Client: The target is an ATP/GTP-binding protein from Pseudonocardiaceae.

Target sequence: MPTPAELAAQAFEQLQLPLPVPRHSPDVRLPDGRDATIVGENTWVWTDRGVWHPAVQRVEVGPVWAEVTATPVGMTFNSGTGGSMTCSGPGTPYDRSFGLHAASPDCGFVYTRSSVGQPNDQASAEWAIQWSVSWVGSDGTADVGGDFPQMQSRAGASFAVAEVQALRAN

Starting binder: MSEELRALSNALKKIKAELLYDSPGTYVVFIEDPDMDEDELKKLIEDHGFKVFDRKDNIFIIIKK

Backbone model:
Amino acid sequence: MPTPAELAAQAFEQLQLPLPVPRHSPDVRLPDGRDATIVGENTWVWTDRGVWHPAVQRVEVGPVWAEVTATPVGMTFNSGTGGSMTCSGPGTPYDRSFGLHAASPDCGFVYTRSSVGQPNDQASAEWAIQWSVSWVGSDGTADVGGDFPQMQSRAGASFAVAEVQALRAN
Amino acid sequence: MSEELRALSNALKKIKAELLYDSPGTYVVFIEDPDMDEDELKKLIEDHGFKVFDRKDNIFIIIKK
Repeated sequence: MPTPAELAAQAFEQLQLPLPVPRHSPDVRLPDGRDATIVGENTWVWTDRGVWHPAVQRVEVGPVWAEVTATPVGMTFNSGTGGSMTCSGPGTPYDRSFGLHAASPDCGFVYTRSSVGQPNDQASAEWAIQWSVSWVGSDGTADVGGDFPQMQSRAGASFAVAEVQALRAN
Repeated sequence: MSEELRALSNALKKIKAELLYDSPGTYVVFIEDPDMDEDELKKLIEDHGFKVFDRKDNIFIIIKK
């Protein structure tokens, strides 16, 4: 008869974490087909709220069971141009009612240089959700539990980081 | 800068929008007023010989027709 801790290890190995869905603003399409954001603007970073929920895996053998729960606790954005930042939640989706230059209330970044010179002249950015992982279980008589190391799930997006300039006279 | 670009830039400034340069043939319109009538803005852009290529929130990407 396996122990609850042995079943928790099995459940942990079976656990699958939702991937972030990369979102950012500004987010425009250039005529050459590249997606782009803009140097110097307040970049908003978020993921679809549908991925921001606990993930659960359970294993049972007779009266013995364990249930592992991963809970999203933060998100790291790597800009693809050398900077990164960490947010405590999924970020706030931008919409135009916030205004052109508004800073994100919870998950913002500012690019200070273009992506020119990087492969395909694009930044390779990454969203990473941090997951706190714990478990509970029972041997039929007593409840037990514990923790597993934190996990991450990751997804990337590539886009140009464009500089825009005032028009020249003449 | 072409007379068309100068005329569009001047018209946009009057309605609190700004015309910026991205690359040859590609321009960016920054819209300061989140309540801007986008159909009127599109018409203004088109009347000056430009086409809206993409629009996201307060930023238009435009190209010459």

Consultant: The structures and binding effects described here, however plausible, are computed rather than measured.

Client: What does D54H do in the binder's third strand? The aspartate rests against target R29 and hydrogen-bonds to its backbone.

Consultant: It is predicted to be beneficial, and this variant becomes the incumbent. Histidine keeps both interactions and also reaches target V28, although binder K56 loses target D27 and binder D57 loses target D95. The ring probably covers this target strand better than a small acid does.

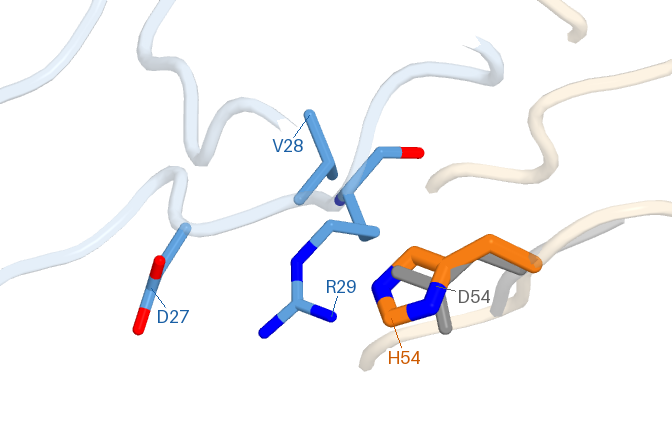
D54H is shown with the old side chain in gray, the new one in orange, and target D27, V28 and R29 in blue. The close-ups each come from a single predicted structure, whose polar contacts are dashed; a bond that most other predictions lack is treated as absent in the text.

Client: And M36D? That loop methionine makes a backbone hydrogen bond to target R96.

Consultant: Predicted binding is weaker, so methionine stays. The aspartate finds no lasting partner. Binder D35 and D57 gain salt bridges to target R96, but binder R55 brings a like charge close to it, and binder E32 loses its hydrogen bond to target H101. The mutation may unsettle the loop's fit around that arginine.

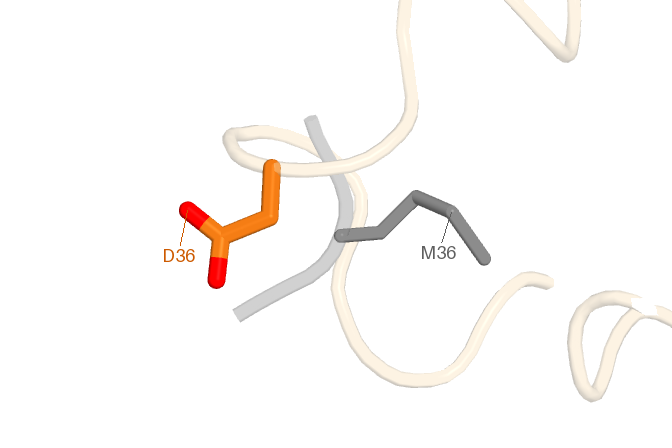
M36D is shown with no target residue near enough to draw.

Client: In the second helix, binder E38 lies against target R96 and forms a salt bridge with it. How does E38D fare?

Consultant: It comes out ahead in the prediction and is carried forward. Aspartate keeps the salt bridge without the packing. Binder F30 gains contact with target H101, and binder R6 hydrogen-bonds to the backbone of target A169. The pairing with R96 may now let neighboring parts settle better.

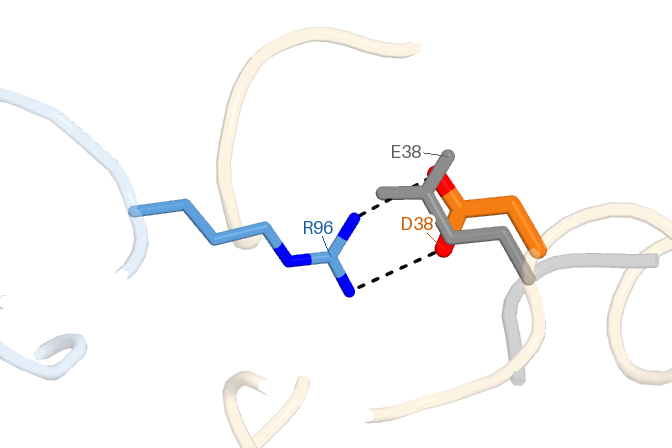
E38D is shown beside target R96.

Client: What about M1I, at the binder's N-terminus, where methionine touches target L167?

Consultant: That is predicted to be neutral, and the incumbent stands. Isoleucine touches target L167 and R168, while binder R6 loses its bond to target A169. Either hydrophobic side chain seems adequate here.

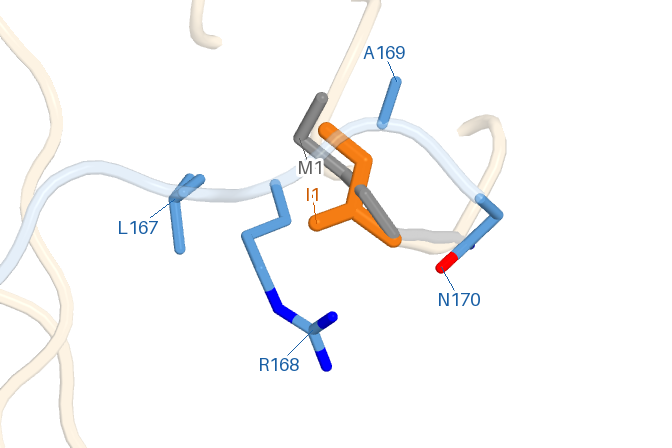
M1I appears with target L167, R168, A169 and N170.

Client: Binder D22, in the first strand, only grazes target L30, A162, E163 and V164. What happens with D22L?

Consultant: Predicted binding is stronger, making this the new incumbent. Leucine has the same faint contacts. Binder Y21 gains packing on target Q165, but the binder loses the bonds from R6 to target A169 and from E32 to target H101, plus I59's contact with target L100. These contacts don't explain the gain. Possibly it helps to remove a negative charge from a mostly nonpolar patch beside target E163.

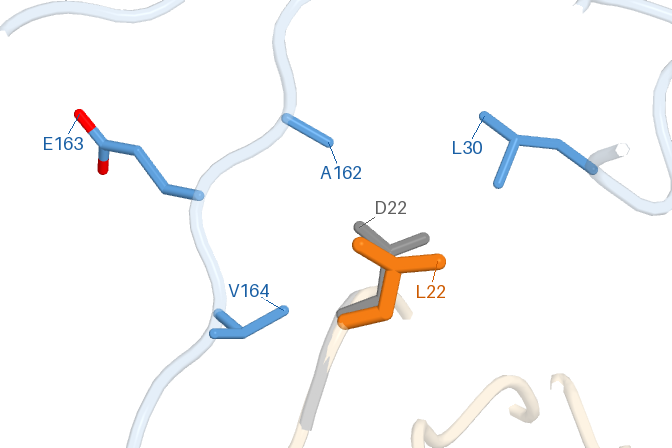
D22L is shown near target L30, A162, E163 and V164.

Client: Next door, binder Y21 pairs backbone to backbone with target Q165 and leans on it. Does Y21E matter?

Consultant: The variant ranks level with the incumbent and is set aside. Glutamate loses the packing but keeps the backbone hydrogen bond, which suggests that the main chain does the work at this position.

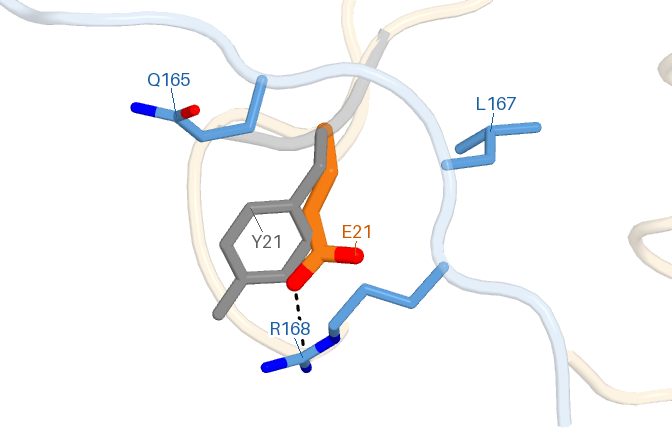
Y21E appears with target Q165, L167 and R168.

Client: And L20R in the same strand? The leucine lies along target V164, Q165 and A166.

Consultant: Predicted binding is essentially unchanged, so leucine stays. Arginine retains target V164 and Q165 but lets go of A166. Its long hydrocarbon stem can probably stand in for leucine.

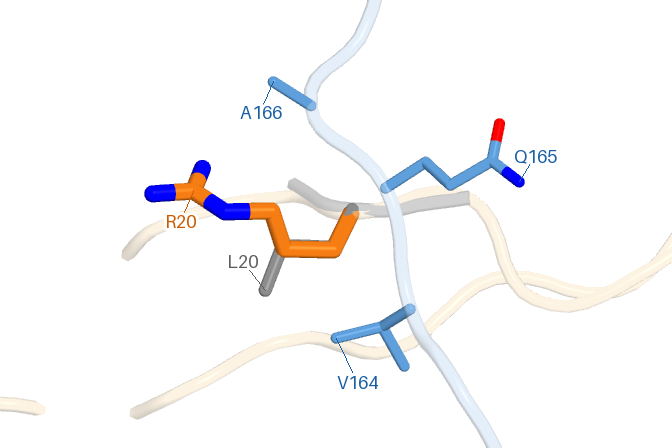
L20R is shown against target V164, Q165 and A166.

Client: Binder H54 contacts target V28 and R29 and bonds to the R29 backbone. What does H54Y do?

Consultant: It is expected neither to help nor to hurt, and histidine remains. Tyrosine touches both residues without the hydrogen bond, and binder K56 gains packing on target D27. Since aspartate has the bond yet ranks lower than histidine, a ring or the absence of negative charge seems to matter more.

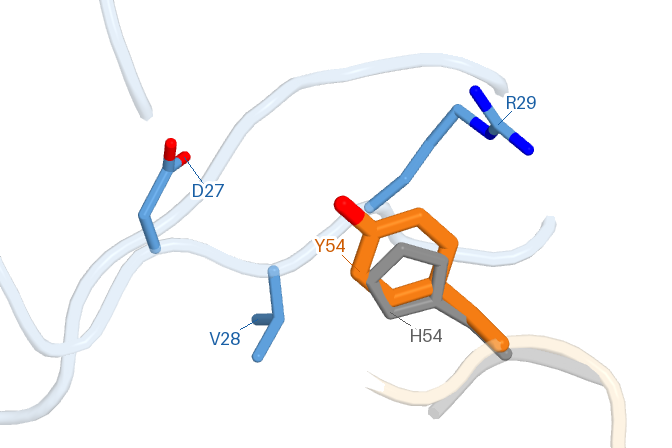
H54Y is shown beside target D27, V28 and R29.

Client: How about I63V in the fourth strand, where isoleucine just brushes target P31?

Consultant: The prediction is a tie, leaving the incumbent in place. Valine settles against target P31 despite being smaller, so the extra carbon of isoleucine appears dispensable.

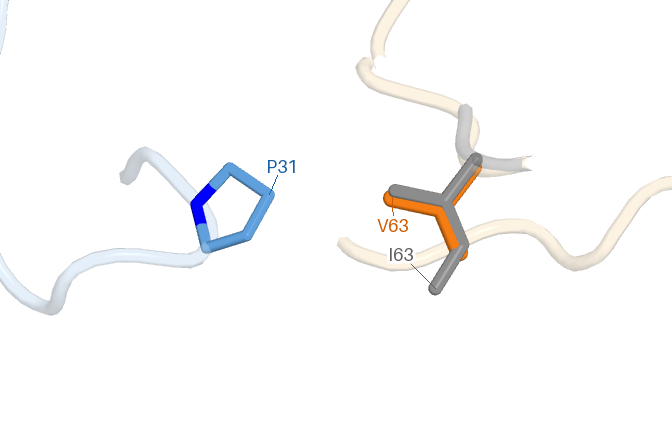
I63V appears next to target P31.

Client: What if L20Y puts a ring where the binder's leucine meets target V164, Q165 and A166?

Consultant: It is predicted to be neutral and is not kept. Tyrosine covers the same residues. Binder E18 gains a hydrogen bond to target H101, while binder N58 loses its bonds to target R96. There seems to be room for a ring but no reward for it.

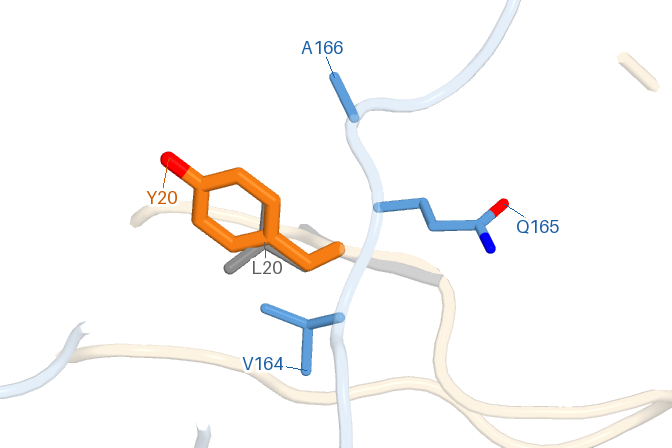
L20Y is shown along target V164, Q165 and A166.

Client: The binder's own V28, in the second strand, touches target V164. How does V28W compare?

Consultant: It ranks about the same, so valine stays. Tryptophan reaches target V28, I38, A162 and V164 and hydrogen-bonds to the backbone of E163. Meanwhile binder F30 trades target E41 and H101 for V164. What the large ring adds may be offset by its neighbor's rearrangement.

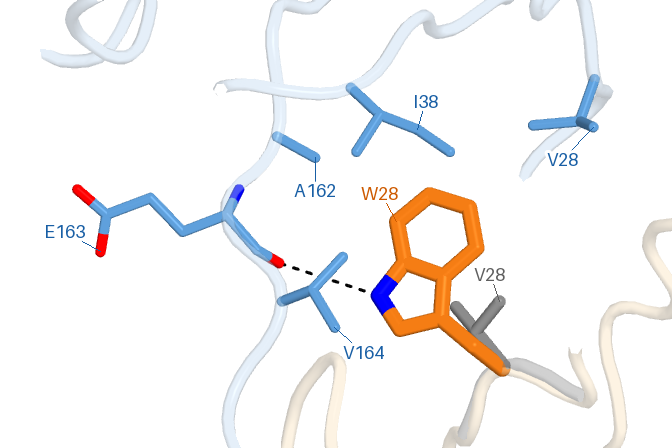
Binder mutation V28W is shown among target V28, I38, A162, E163 and V164.

Client: Binder D38 has that salt bridge to target R96. What comes of D38Q?

Consultant: Predicted binding holds steady, and aspartate is retained. Glutamine hydrogen-bonds to target R96 instead, and binder P34 shifts from that arginine to target S97. A neutral polar partner apparently suffices. Glutamine is as long as the original glutamate, so length alone cannot explain why E38D ranks higher.

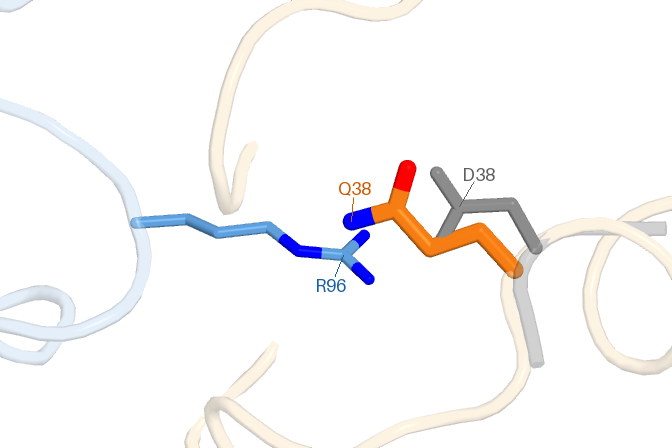
D38Q appears beside target R96.

Client: And D57E? This loop aspartate sits against target Y94 and makes a backbone hydrogen bond to target R96.

Consultant: It comes out even in the prediction and is not adopted. Glutamate preserves both contacts, touches target D95 and adds a bond to the R96 backbone. These additions may be worth little because polar groups must give up water to pair.

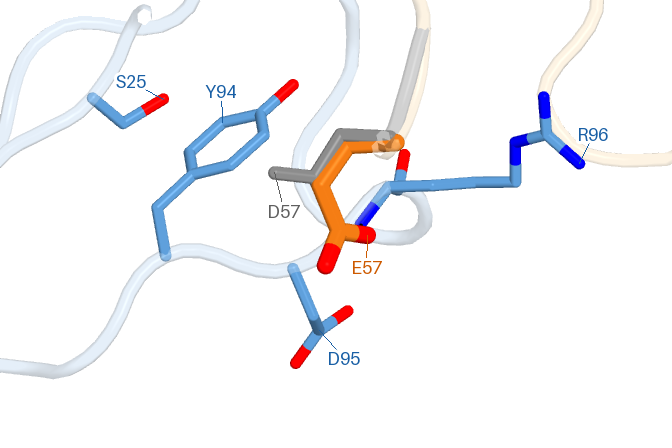
D57E is shown with target S25, Y94, D95 and R96.

Client: In the third strand, binder K56 forms a salt bridge with target D27. What about K56R?

Consultant: No real change in binding is predicted, so lysine stays. Arginine makes the same salt bridge, and either positive side chain seems to serve.

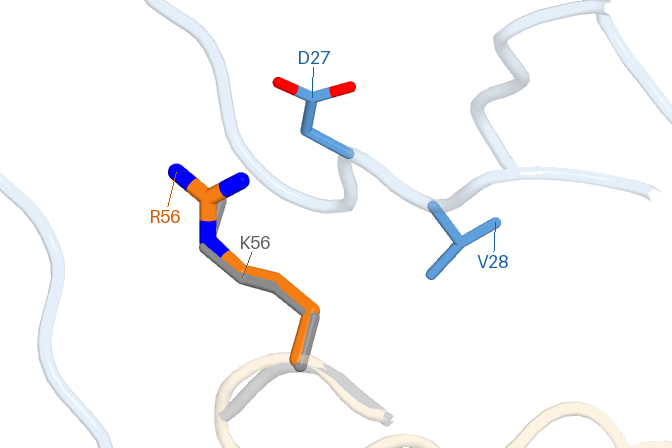
K56R appears with target D27 and V28.

Client: Binder F53, on that strand too, spreads over target R29, L30 and P31. How does F53R do?

Consultant: It ranks alongside the incumbent without replacing it. Arginine holds only target P31, and binder P34 loses contact with target R96. The phenyl ring's broader coverage appears not to be essential.

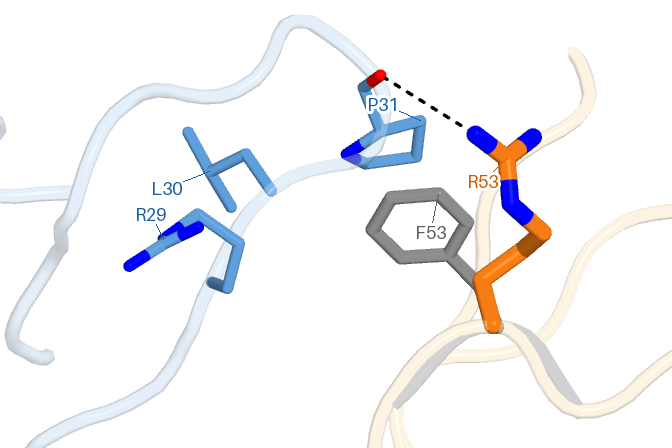
F53R is shown beside target R29, L30 and P31.

Client: What does L20A do, given that leucine's contacts with target V164, Q165 and A166?

Consultant: The mutation is predicted to be neutral, and leucine remains. Alanine touches only target V164, while binder L19 gains a backbone pairing with target L167. With arginine, tyrosine and alanine all tolerated, this side chain probably contributes little.

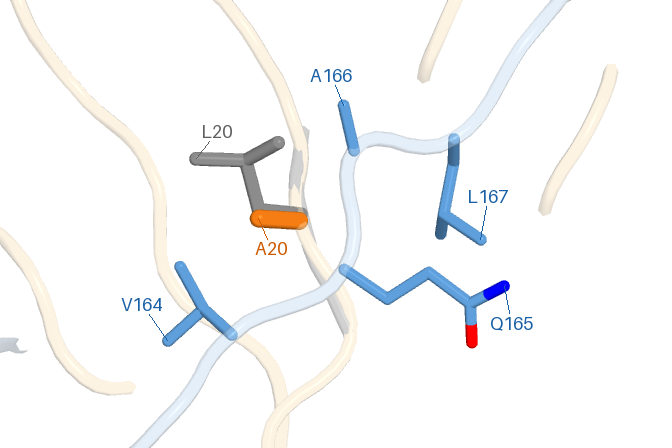
L20A appears with target V164, Q165, A166 and L167.

Client: In the fourth strand, binder I59 nestles against target P26 and V28. What happens with I59S?

Consultant: Predicted binding is far weaker, so isoleucine stays. Serine only skims target V28. Despite some new contacts elsewhere, binder V28 loses target V164, binder F30 loses target H101, and binder D57 loses target Y94. A small polar group likely leaves a hydrophobic patch uncovered and loosens the surrounding interface.

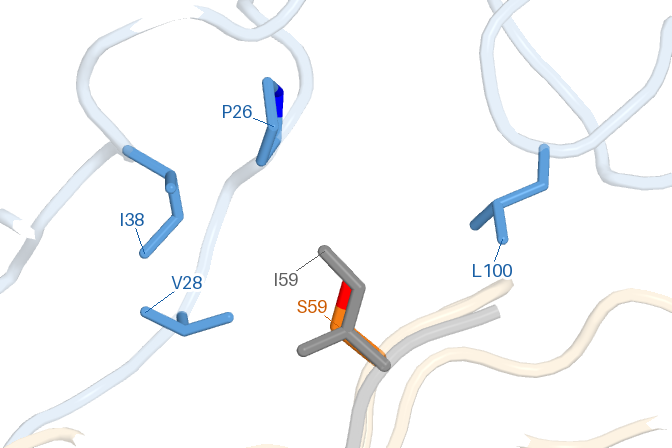
I59S is shown among target P26, V28, I38 and L100.

Client: Which design is best overall?

Consultant: The one carrying D22L, E38D and D54H. It ranks far higher than the start, and its interface is predicted with confidence.

Final binder: MSEELRALSNALKKIKAELLYLSPGTYVVFIEDPDMDDDELKKLIEDHGFKVFHRKDNIFIIIKK

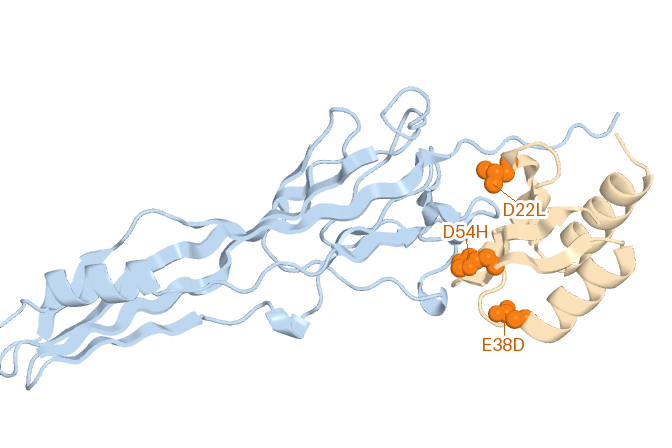
The whole final complex is shown with the target in pale blue, the binder in pale orange, and the side chains changed by D22L, E38D and D54H as orange spheres.

Client: So what does this target want from a binder?

Consultant: The predictions favor hydrophobic cover for target P26 and V28, with binder I59 the clearest anchor. Binder F30 and I61 supply further packing, and N58 hydrogen-bonds to target Y94 and R96, though no variant tests those positions. At binder position 54, histidine or tyrosine suits target V28 and R29, and at 22 leucine is preferred to aspartate. Facing target R96, binder position 38 does well with aspartate or glutamine, while lysine or arginine at 56 pairs with target D27.

The binder's first strand appears to rely on backbone pairing with target Q165, leaving latitude at positions 20 and 21. Extra contacts from binder positions 28 and 57 bring no predicted gain. What the predictions advise against is aspartate in place of binder M36 and, above all, a small polar residue such as serine in place of I59.